User: The target is a HEAT repeat domain-containing protein from Hyphomicrobiales.

Target sequence: MYIEKDALVGRCEPVSARVVRAAHLARQCVDQHQPDQVRAQAEAALTLLLDDPSPKVRMAMADVLSTSVHSPLHIVTALVADQPEVAGYILARSTLLNDADLIDRVAYGAPTMQVLIAARPHVSFAVSAAIAELGSNDAVD

Starting binder: SPPPTREDAEDLKYDVEYAYQQLSDEKRTPAIRAEWKALKAEAKAFLRRGTDDPAEIEAMVRKLERFQAKLRAL

In silico complex, binder last:
Amino acid sequence: MYIEKDALVGRCEPVSARVVRAAHLARQCVDQHQPDQVRAQAEAALTLLLDDPSPKVRMAMADVLSTSVHSPLHIVTALVADQPEVAGYILARSTLLNDADLIDRVAYGAPTMQVLIAARPHVSFAVSAAIAELGSNDAVD
Amino acid sequence: SPPPTREDAEDLKYDVEYAYQQLSDEKRTPAIRAEWKALKAEAKAFLRRGTDDPAEIEAMVRKLERFQAKLRAL
Repeated sequence: MYIEKDALVGRCEPVSARVVRAAHLARQCVDQHQPDQVRAQAEAALTLLLDDPSPKVRMAMADVLSTSVHSPLHIVTALVADQPEVAGYILARSTLLNDADLIDRVAYGAPTMQVLIAARPHVSFAVSAAIAELGSNDAVD
Repeated sequence: SPPPTREDAEDLKYDVEYAYQQLSDEKRTPAIRAEWKALKAEAKAFLRRGTDDPAEIEAMVRKLERFQAKLRAL
């Protein structure tokens, strides 16, 4: 009943309701006090929400998932590959990305990605060096 | 009731896309697909222009609402 009811509501829900649900599911997914079955169901639901057309819905889950070490890696990987408004939460905050991931984004990403990576609370020497060397392409701007 | 904003129009565009994606393959006929493709392109172009003209915003919202109602009736 709950699964079918939630599926029907999801089909007809406005963006505002889907945003609230995405954030709630993300909190359930990473909450280590939840039973394994609840966390697995939340993860499955979030995996489907990666295809939600609204960036606001994807931003809501990215916001929550960006601050937890318990976030599923495949979801974080999809979110960091999303458009800048969504990926920005992950790039600025997630500890699940290693230096190689961050350096690739500095080297080949849009200028907004460099700013987001530079805004992280802690940035390794390797990443800092990449920002200083590669991020100054704006010299011609 | 307050007039719709550009954000209301953008959210409605995403609501219509969501409803369209929930249609069964049988209901996503070539005619429905073509109609949504054209309306979505029009909505995207409207949002890119950045106008805050209340009449233009309201007109765009009405088009999206009419198509949404059409999808709900399928």

All structures and binding effects here are computed, not measured.

Does changing the binder's aspartate 15 to phenylalanine and glutamate 17 to glycine give better affinity than the starting reference has?

Model: No, far poorer predicted affinity, with no reliable docking. Asp15, in the binder's first helix, forms a salt bridge with target Arg18, hydrogen-bonds to the Val15 backbone and touches Pro14. Phenylalanine can make neither polar bond, while glycine removes the side chain resting on target Pro53.

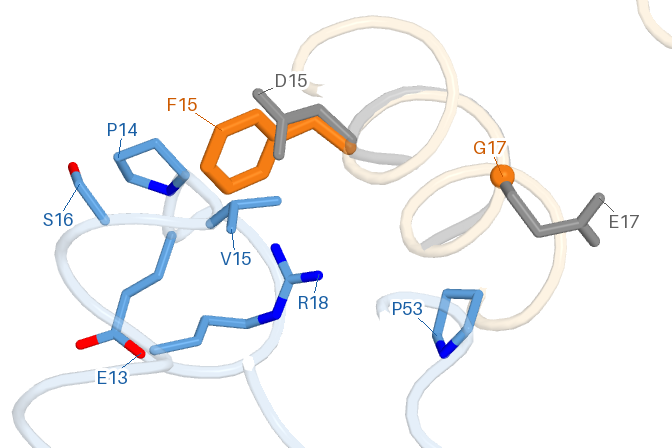
Aspartate 15 to phenylalanine and glutamate 17 to glycine, overlaid on the reference, with old side chains gray, new ones orange, and target residues including Arg18 and Pro53 blue. In every panel, a dashed line is a polar contact in that particular model; the description keeps to bonds found in a majority of the models.

User: Is aspartate 15 to phenylalanine with tyrosine 18 to threonine likely to hurt?

Model: Yes, badly: no credible complex is predicted. Besides losing Asp15, the binder gives up Tyr18, which lies against target Gly10, Arg11, Arg18 and Pro53 and hydrogen-bonds to the Gly10 backbone. Threonine is probably too short to span them.

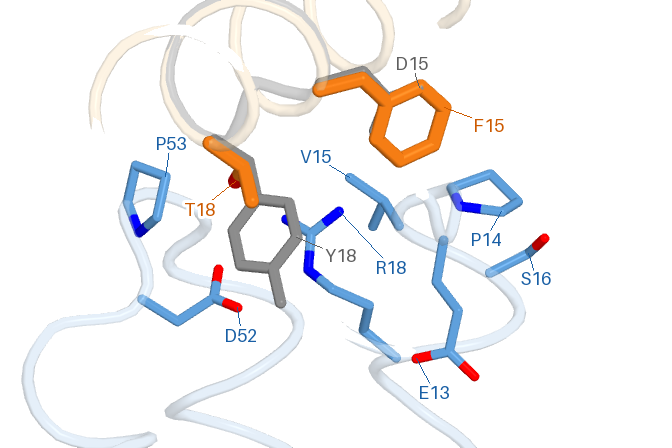
Aspartate 15 to phenylalanine and tyrosine 18 to threonine, overlaid near target Val15, Arg18 and Pro53.

User: Up, down or flat: binding after aspartate 11 to glutamate and glutamate 17 to arginine?

Model: Far down, with no dependable placement predicted. Binder Asp11 pairs with target Lys56, and glutamate keeps the charge but lengthens the reach. Arginine reverses the charge beside target Pro53. Either could be responsible.

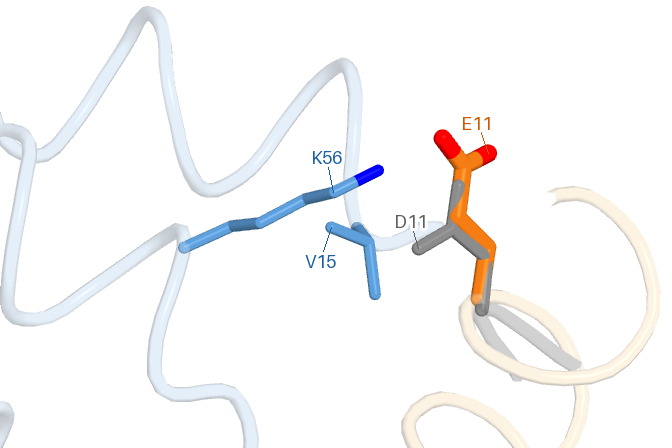
Aspartate 11 to glutamate, overlaid near target Val15 and Lys56.

User: Would tyrosine 14 to lysine with glutamine 21 to lysine bind weaker or stronger?

Model: Much weaker, most likely, and the modelled fit is uncertain. Binder Tyr14 covers target Pro53, Ser54 and Pro55, while Gln21 grazes Asp51 and Pro53. A lysine at 14 may be unwelcome so near target Lys56.

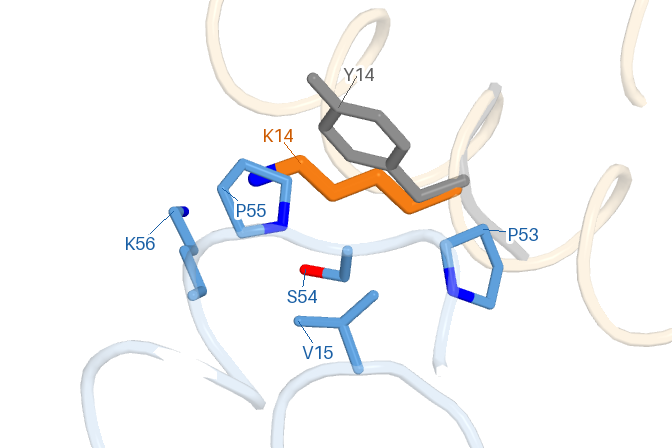
Tyrosine 14 to lysine, overlaid near target Pro53, Ser54, Pro55 and Lys56.

User: What would you anticipate from tyrosine 14 to methionine and tyrosine 18 to glutamine?

Model: A steep predicted decline, without convincing docking. Both binder rings that touch target Pro53 disappear, and flexible side chains may not replace their flat surfaces.

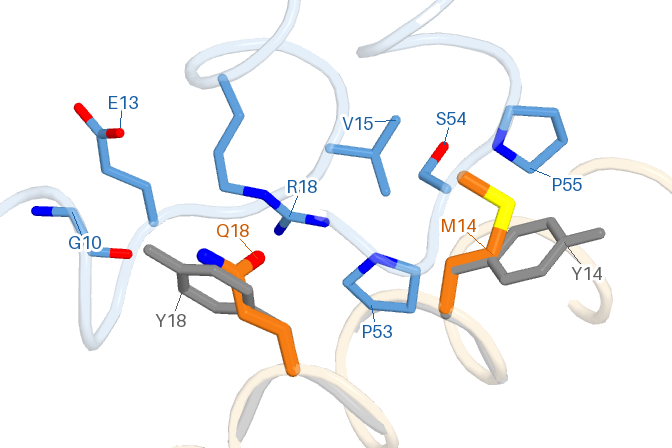
Tyrosine 14 to methionine and tyrosine 18 to glutamine, overlaid near target Gly10, Arg18 and Pro53.

User: Does tyrosine 14 to aspartate with glutamine 21 to arginine improve affinity?

Model: Yes, far better predicted affinity, and this candidate becomes the reference. Binder Asp14 still touches target Pro53 and Ser54, though no longer Pro55. The longer Arg21 hydrogen-bonds to the target's Asp51 backbone, and binder Tyr18 gains a hydrogen bond to the target's own Arg21. These bonds may explain the gain, but neither mutation can be credited alone.

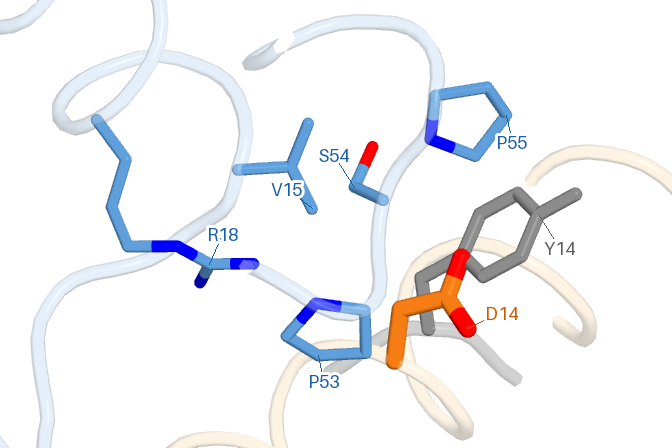
Tyrosine 14 to aspartate, beside target Pro53, Ser54 and Pro55.

User: Is aspartate 14 to methionine with arginine 72 to isoleucine likely to hurt?

Model: Yes, severely, with no trustworthy arrangement predicted. The binder loses Asp14 at target Pro53 and Ser54, and Arg72, which reaches target Cys12 from the third helix. Greasy replacements may suit these sites poorly.

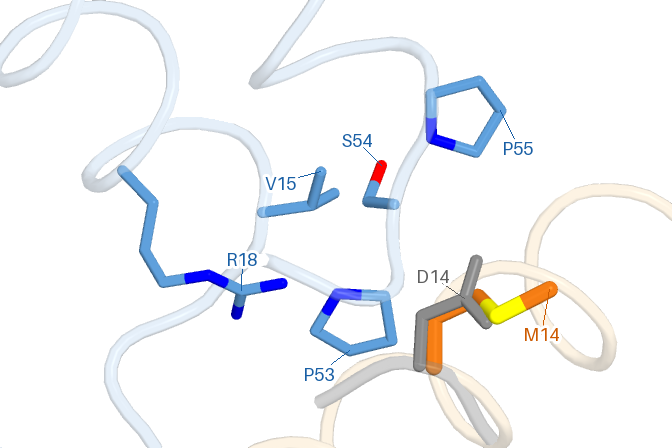
Aspartate 14 to methionine, beside target Pro53 and Ser54.

User: Up, down or flat after aspartate 14 to asparagine and leucine 23 to phenylalanine?

Model: Flat, by prediction, so the reference stays. Binder Asn14 keeps aspartate's contacts, suggesting that charge is not essential there. Phe23, in a binder loop, retains leucine's contact with target Arg11 and adds Leu8, while binder Ala19 picks up Cys12, for no net benefit.

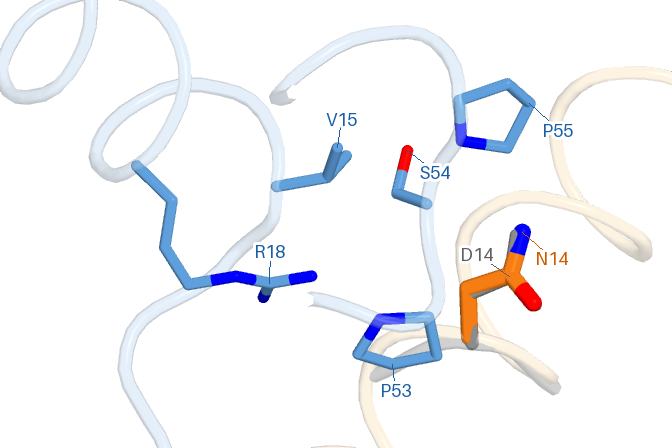
Aspartate 14 to asparagine, beside target Pro53 and Ser54.

User: Would alanine 19 to glutamine with leucine 71 to tryptophan bind weaker or stronger?

Model: Weaker, the prediction says. Binder position 19 shifts from target Arg11 to Cys12. In the third helix, Leu71's backbone hydrogen bond to Arg11 goes, Trp71 finds no lasting contact, and Arg72 leaves Cys12. The added bulk may displace that helix.

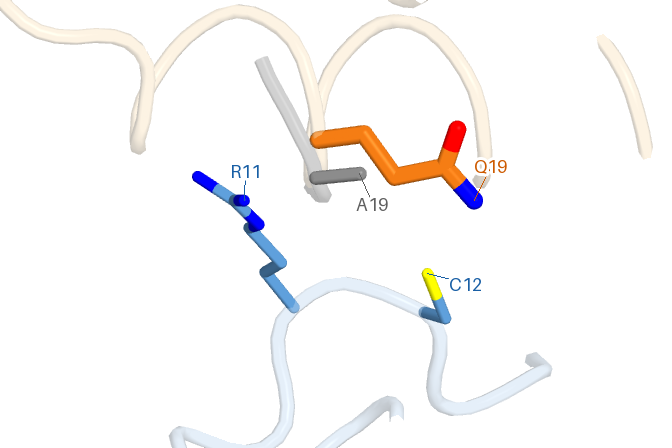
Alanine 19 to glutamine, beside target Arg11 and Cys12.

User: What would you anticipate from glutamate 7 to lysine and arginine 21 to glutamine?

Model: A predicted decline. Binder Glu7 forms a salt bridge with target Lys56, so lysine puts like charges together. Gln21 also loses the bond to the target's Asp51 backbone, only brushing Asp51 and Pro53.

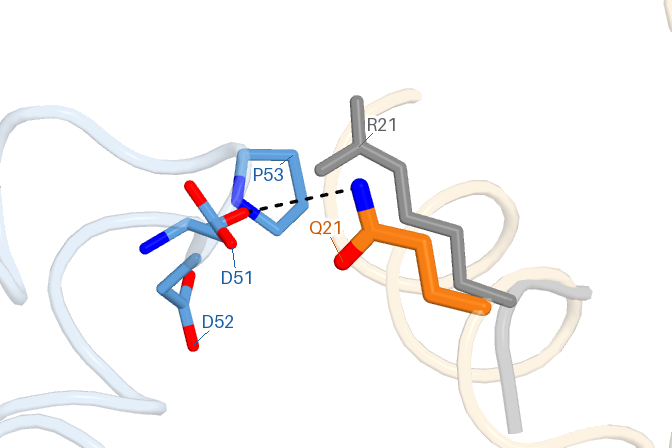
Arginine 21 to glutamine, beside target Asp51 and Pro53.

User: Does alanine 19 to serine with glutamine 22 to glutamate improve affinity?

Model: No, poorer predicted affinity. Binder Ala19 rests on target Arg11, whereas serine only skims Arg11 and Cys12. Glu22 lies against Arg11 as glutamine does, but forms no salt bridge despite the opposite charges.

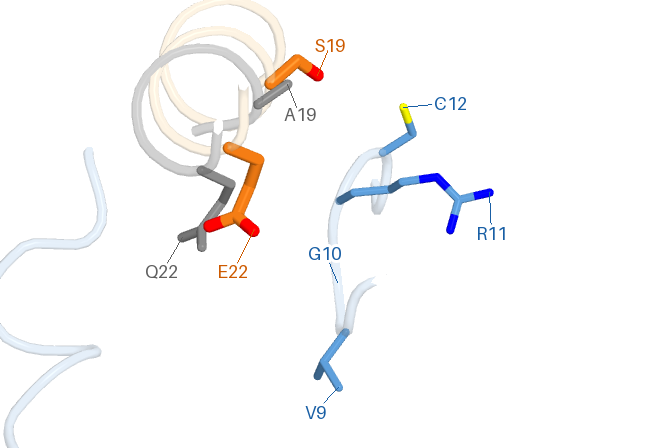
Alanine 19 to serine and glutamine 22 to glutamate, beside target Arg11 and Cys12.

User: Is glutamate 17 to aspartate with tyrosine 18 to glutamate likely to hurt?

Model: Yes, greatly, and no settled complex is predicted. Aspartate shortens the side chain on target Pro53. Binder Tyr18 touches target Arg11, Arg18 and Pro53 and bonds to target Arg21. Glutamate might seem suited to those arginines, but it lacks the ring's broad face.

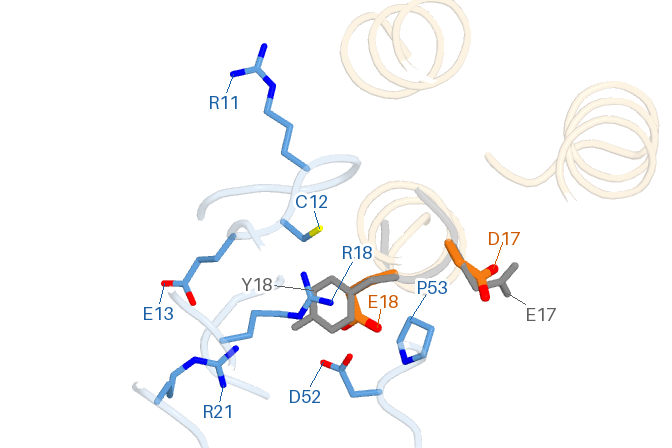
Glutamate 17 to aspartate and tyrosine 18 to glutamate, beside target Arg11, Arg18, Arg21 and Pro53.

User: Up, down or flat after aspartate 14 to phenylalanine and tyrosine 18 to glutamine?

Model: Sharply down, with the predicted docking unreliable. Restoring a ring at binder position 14, by target Pro53 and Ser54, apparently cannot make up for removing the one at 18.

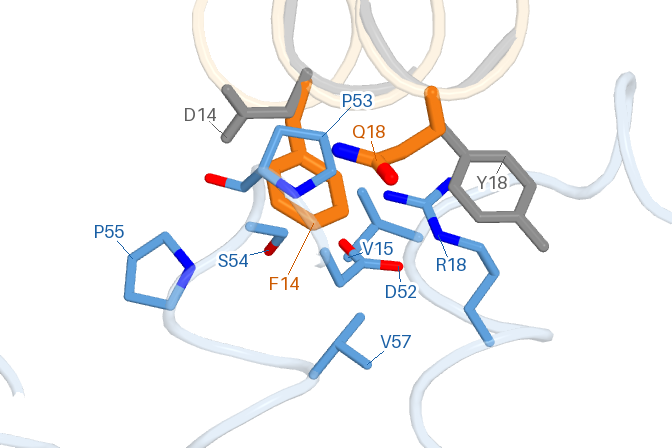
Aspartate 14 to phenylalanine and tyrosine 18 to glutamine, overlaid near target Arg18, Pro53 and Ser54.

User: Would alanine 19 to tyrosine with arginine 21 to isoleucine bind weaker or stronger?

Model: Probably neither; the predictions are roughly equal, and the reference stays. Binder Tyr19 keeps target Arg11 and adds Cys12, while Ile21 forfeits the Asp51 backbone bond. The effects may cancel, or that bond may matter little.

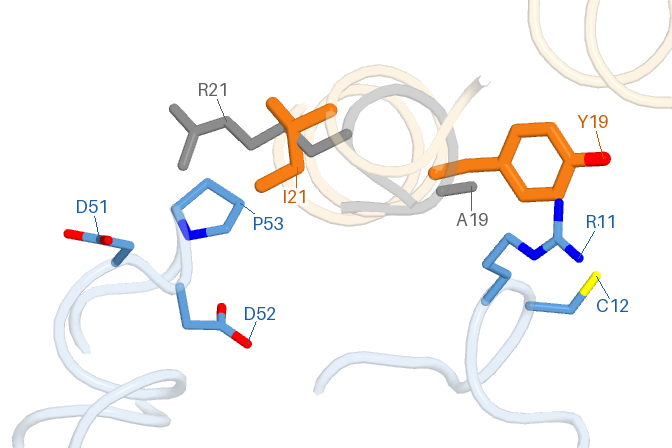
Alanine 19 to tyrosine and arginine 21 to isoleucine, beside target Arg11, Cys12, Asp51 and Pro53.

User: What would you anticipate from leucine 71 to glutamate and alanine 73 to serine?

Model: A large predicted improvement, making this candidate the reference. The contacts do not explain it: binder Glu71 keeps the same backbone bond to target Arg11, and position 73 has no stable contact before or after. Negative charge near Arg11 might help, but that is inference.

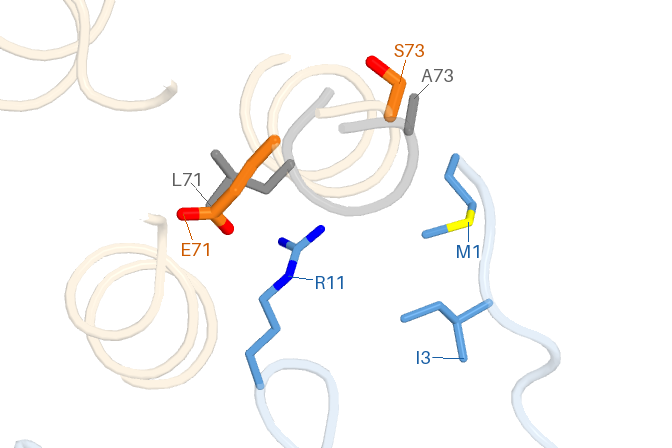
Leucine 71 to glutamate and alanine 73 to serine, with target Met1, Ile3 and Arg11.

User: Does aspartate 15 to glutamine with arginine 72 to glutamate improve affinity?

Model: No, far poorer predicted affinity, and no clear placement. Neutral glutamine cannot keep the salt bridge to target Arg18, and glutamate reverses the charge of the binder residue on target Cys12.

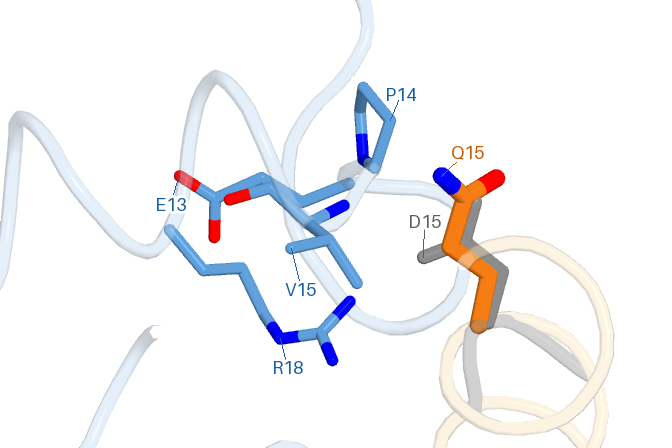
Aspartate 15 to glutamine, overlaid near target Pro14, Val15 and Arg18.

User: Is alanine 19 to tyrosine with arginine 72 to valine likely to hurt?

Model: Yes, it is predicted to hurt considerably. Binder Tyr19 sits on target Cys12 instead of Arg11, and the short Val72 hardly reaches Cys12. Binder Tyr18 and Glu71 both lose Arg11. Tyr19 is tolerated in an earlier candidate, which points toward valine, though the surrounding sequence differs.

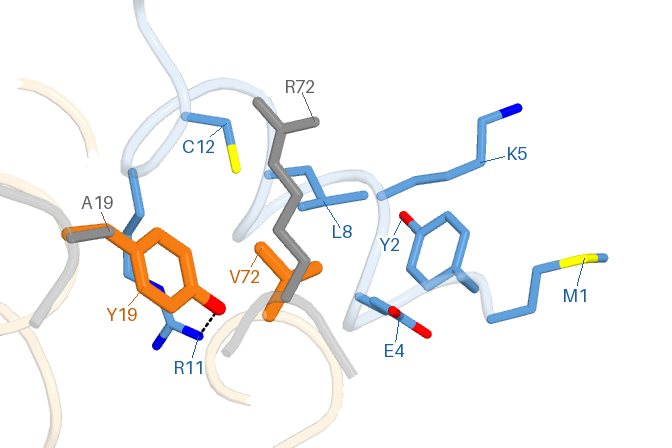
Alanine 19 to tyrosine and arginine 72 to valine, near target Leu8, Arg11 and Cys12.

User: Up, down or flat after aspartate 14 to serine and tyrosine 18 to alanine?

Model: Far down, as computed. Binder Ser14 preserves the contacts with target Pro53 and Ser54, but Ala18 keeps only Pro53, losing all three target arginines. Binder Ala19, Glu71 and Arg72 also let go of Arg11 and Cys12, suggesting that the tyrosine steadies this whole side.

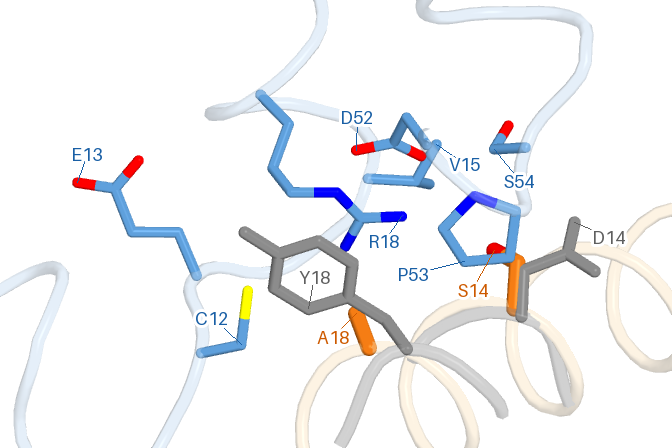
Aspartate 14 to serine and tyrosine 18 to alanine, beside target Arg18, Pro53 and Ser54.

User: Would alanine 19 to aspartate with glutamine 22 to tryptophan bind weaker or stronger?

Model: Weaker, according to the prediction. Binder Trp22 spreads beyond target Arg11 to Lys5, Asp6, Val9 and Gly10, but Asp19 leaves Arg11 and only grazes Cys12. Binder Tyr18 trades its bond to target Arg21 for the Gly10 backbone, and Glu71 loses Arg11. The wider footprint apparently does not repay those losses.

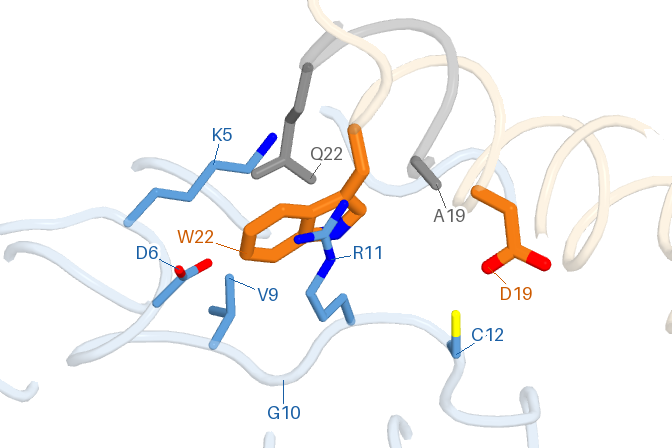
Alanine 19 to aspartate and glutamine 22 to tryptophan, beside target Lys5, Val9, Arg11 and Cys12.

User: Which design is best overall, and what does this target want?

Model: The best carries tyrosine 14 to aspartate, glutamine 21 to arginine, leucine 71 to glutamate and alanine 73 to serine. It is predicted to bind far better than the start, with a confidently modelled interface.

Final binder: SPPPTREDAEDLKDDVEYAYRQLSDEKRTPAIRAEWKALKAEAKAFLRRGTDDPAEIEAMVRKLERFQAKERSL

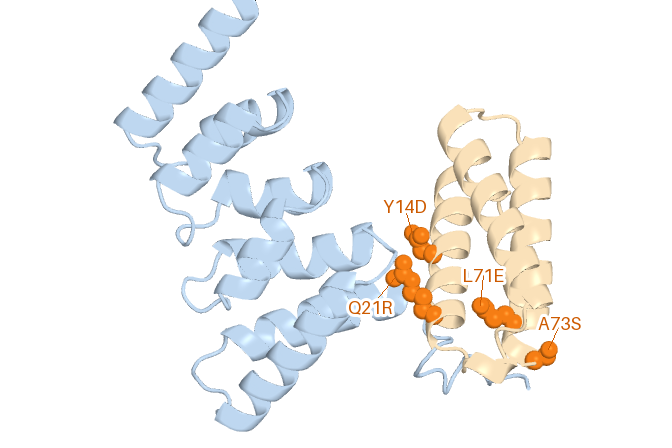
The whole final complex, with the target pale blue, the binder pale orange and the mutated side chains as orange spheres.

The predictions favor an acidic first helix, with binder Glu7 and Asp11 pairing with target Lys56, and Asp15 with target Arg18. They favor tyrosine at 18, spanning the target's arginines and Pro53, a small polar residue at 14, and glutamate at 17. Arginine at 21 reaches the target's Asp51 backbone, though it may be replaceable. Around target Arg11 and Cys12, they favor binder Ala19, Gln22, Leu23, Glu71 and Arg72, with Ser73 alongside.

They disfavor replacing binder Asp15, Tyr18 or Arg72, putting positive charge near target Lys56, and loosening the hold on target Arg11. Because the mutations come in pairs, each single-position preference remains an inference.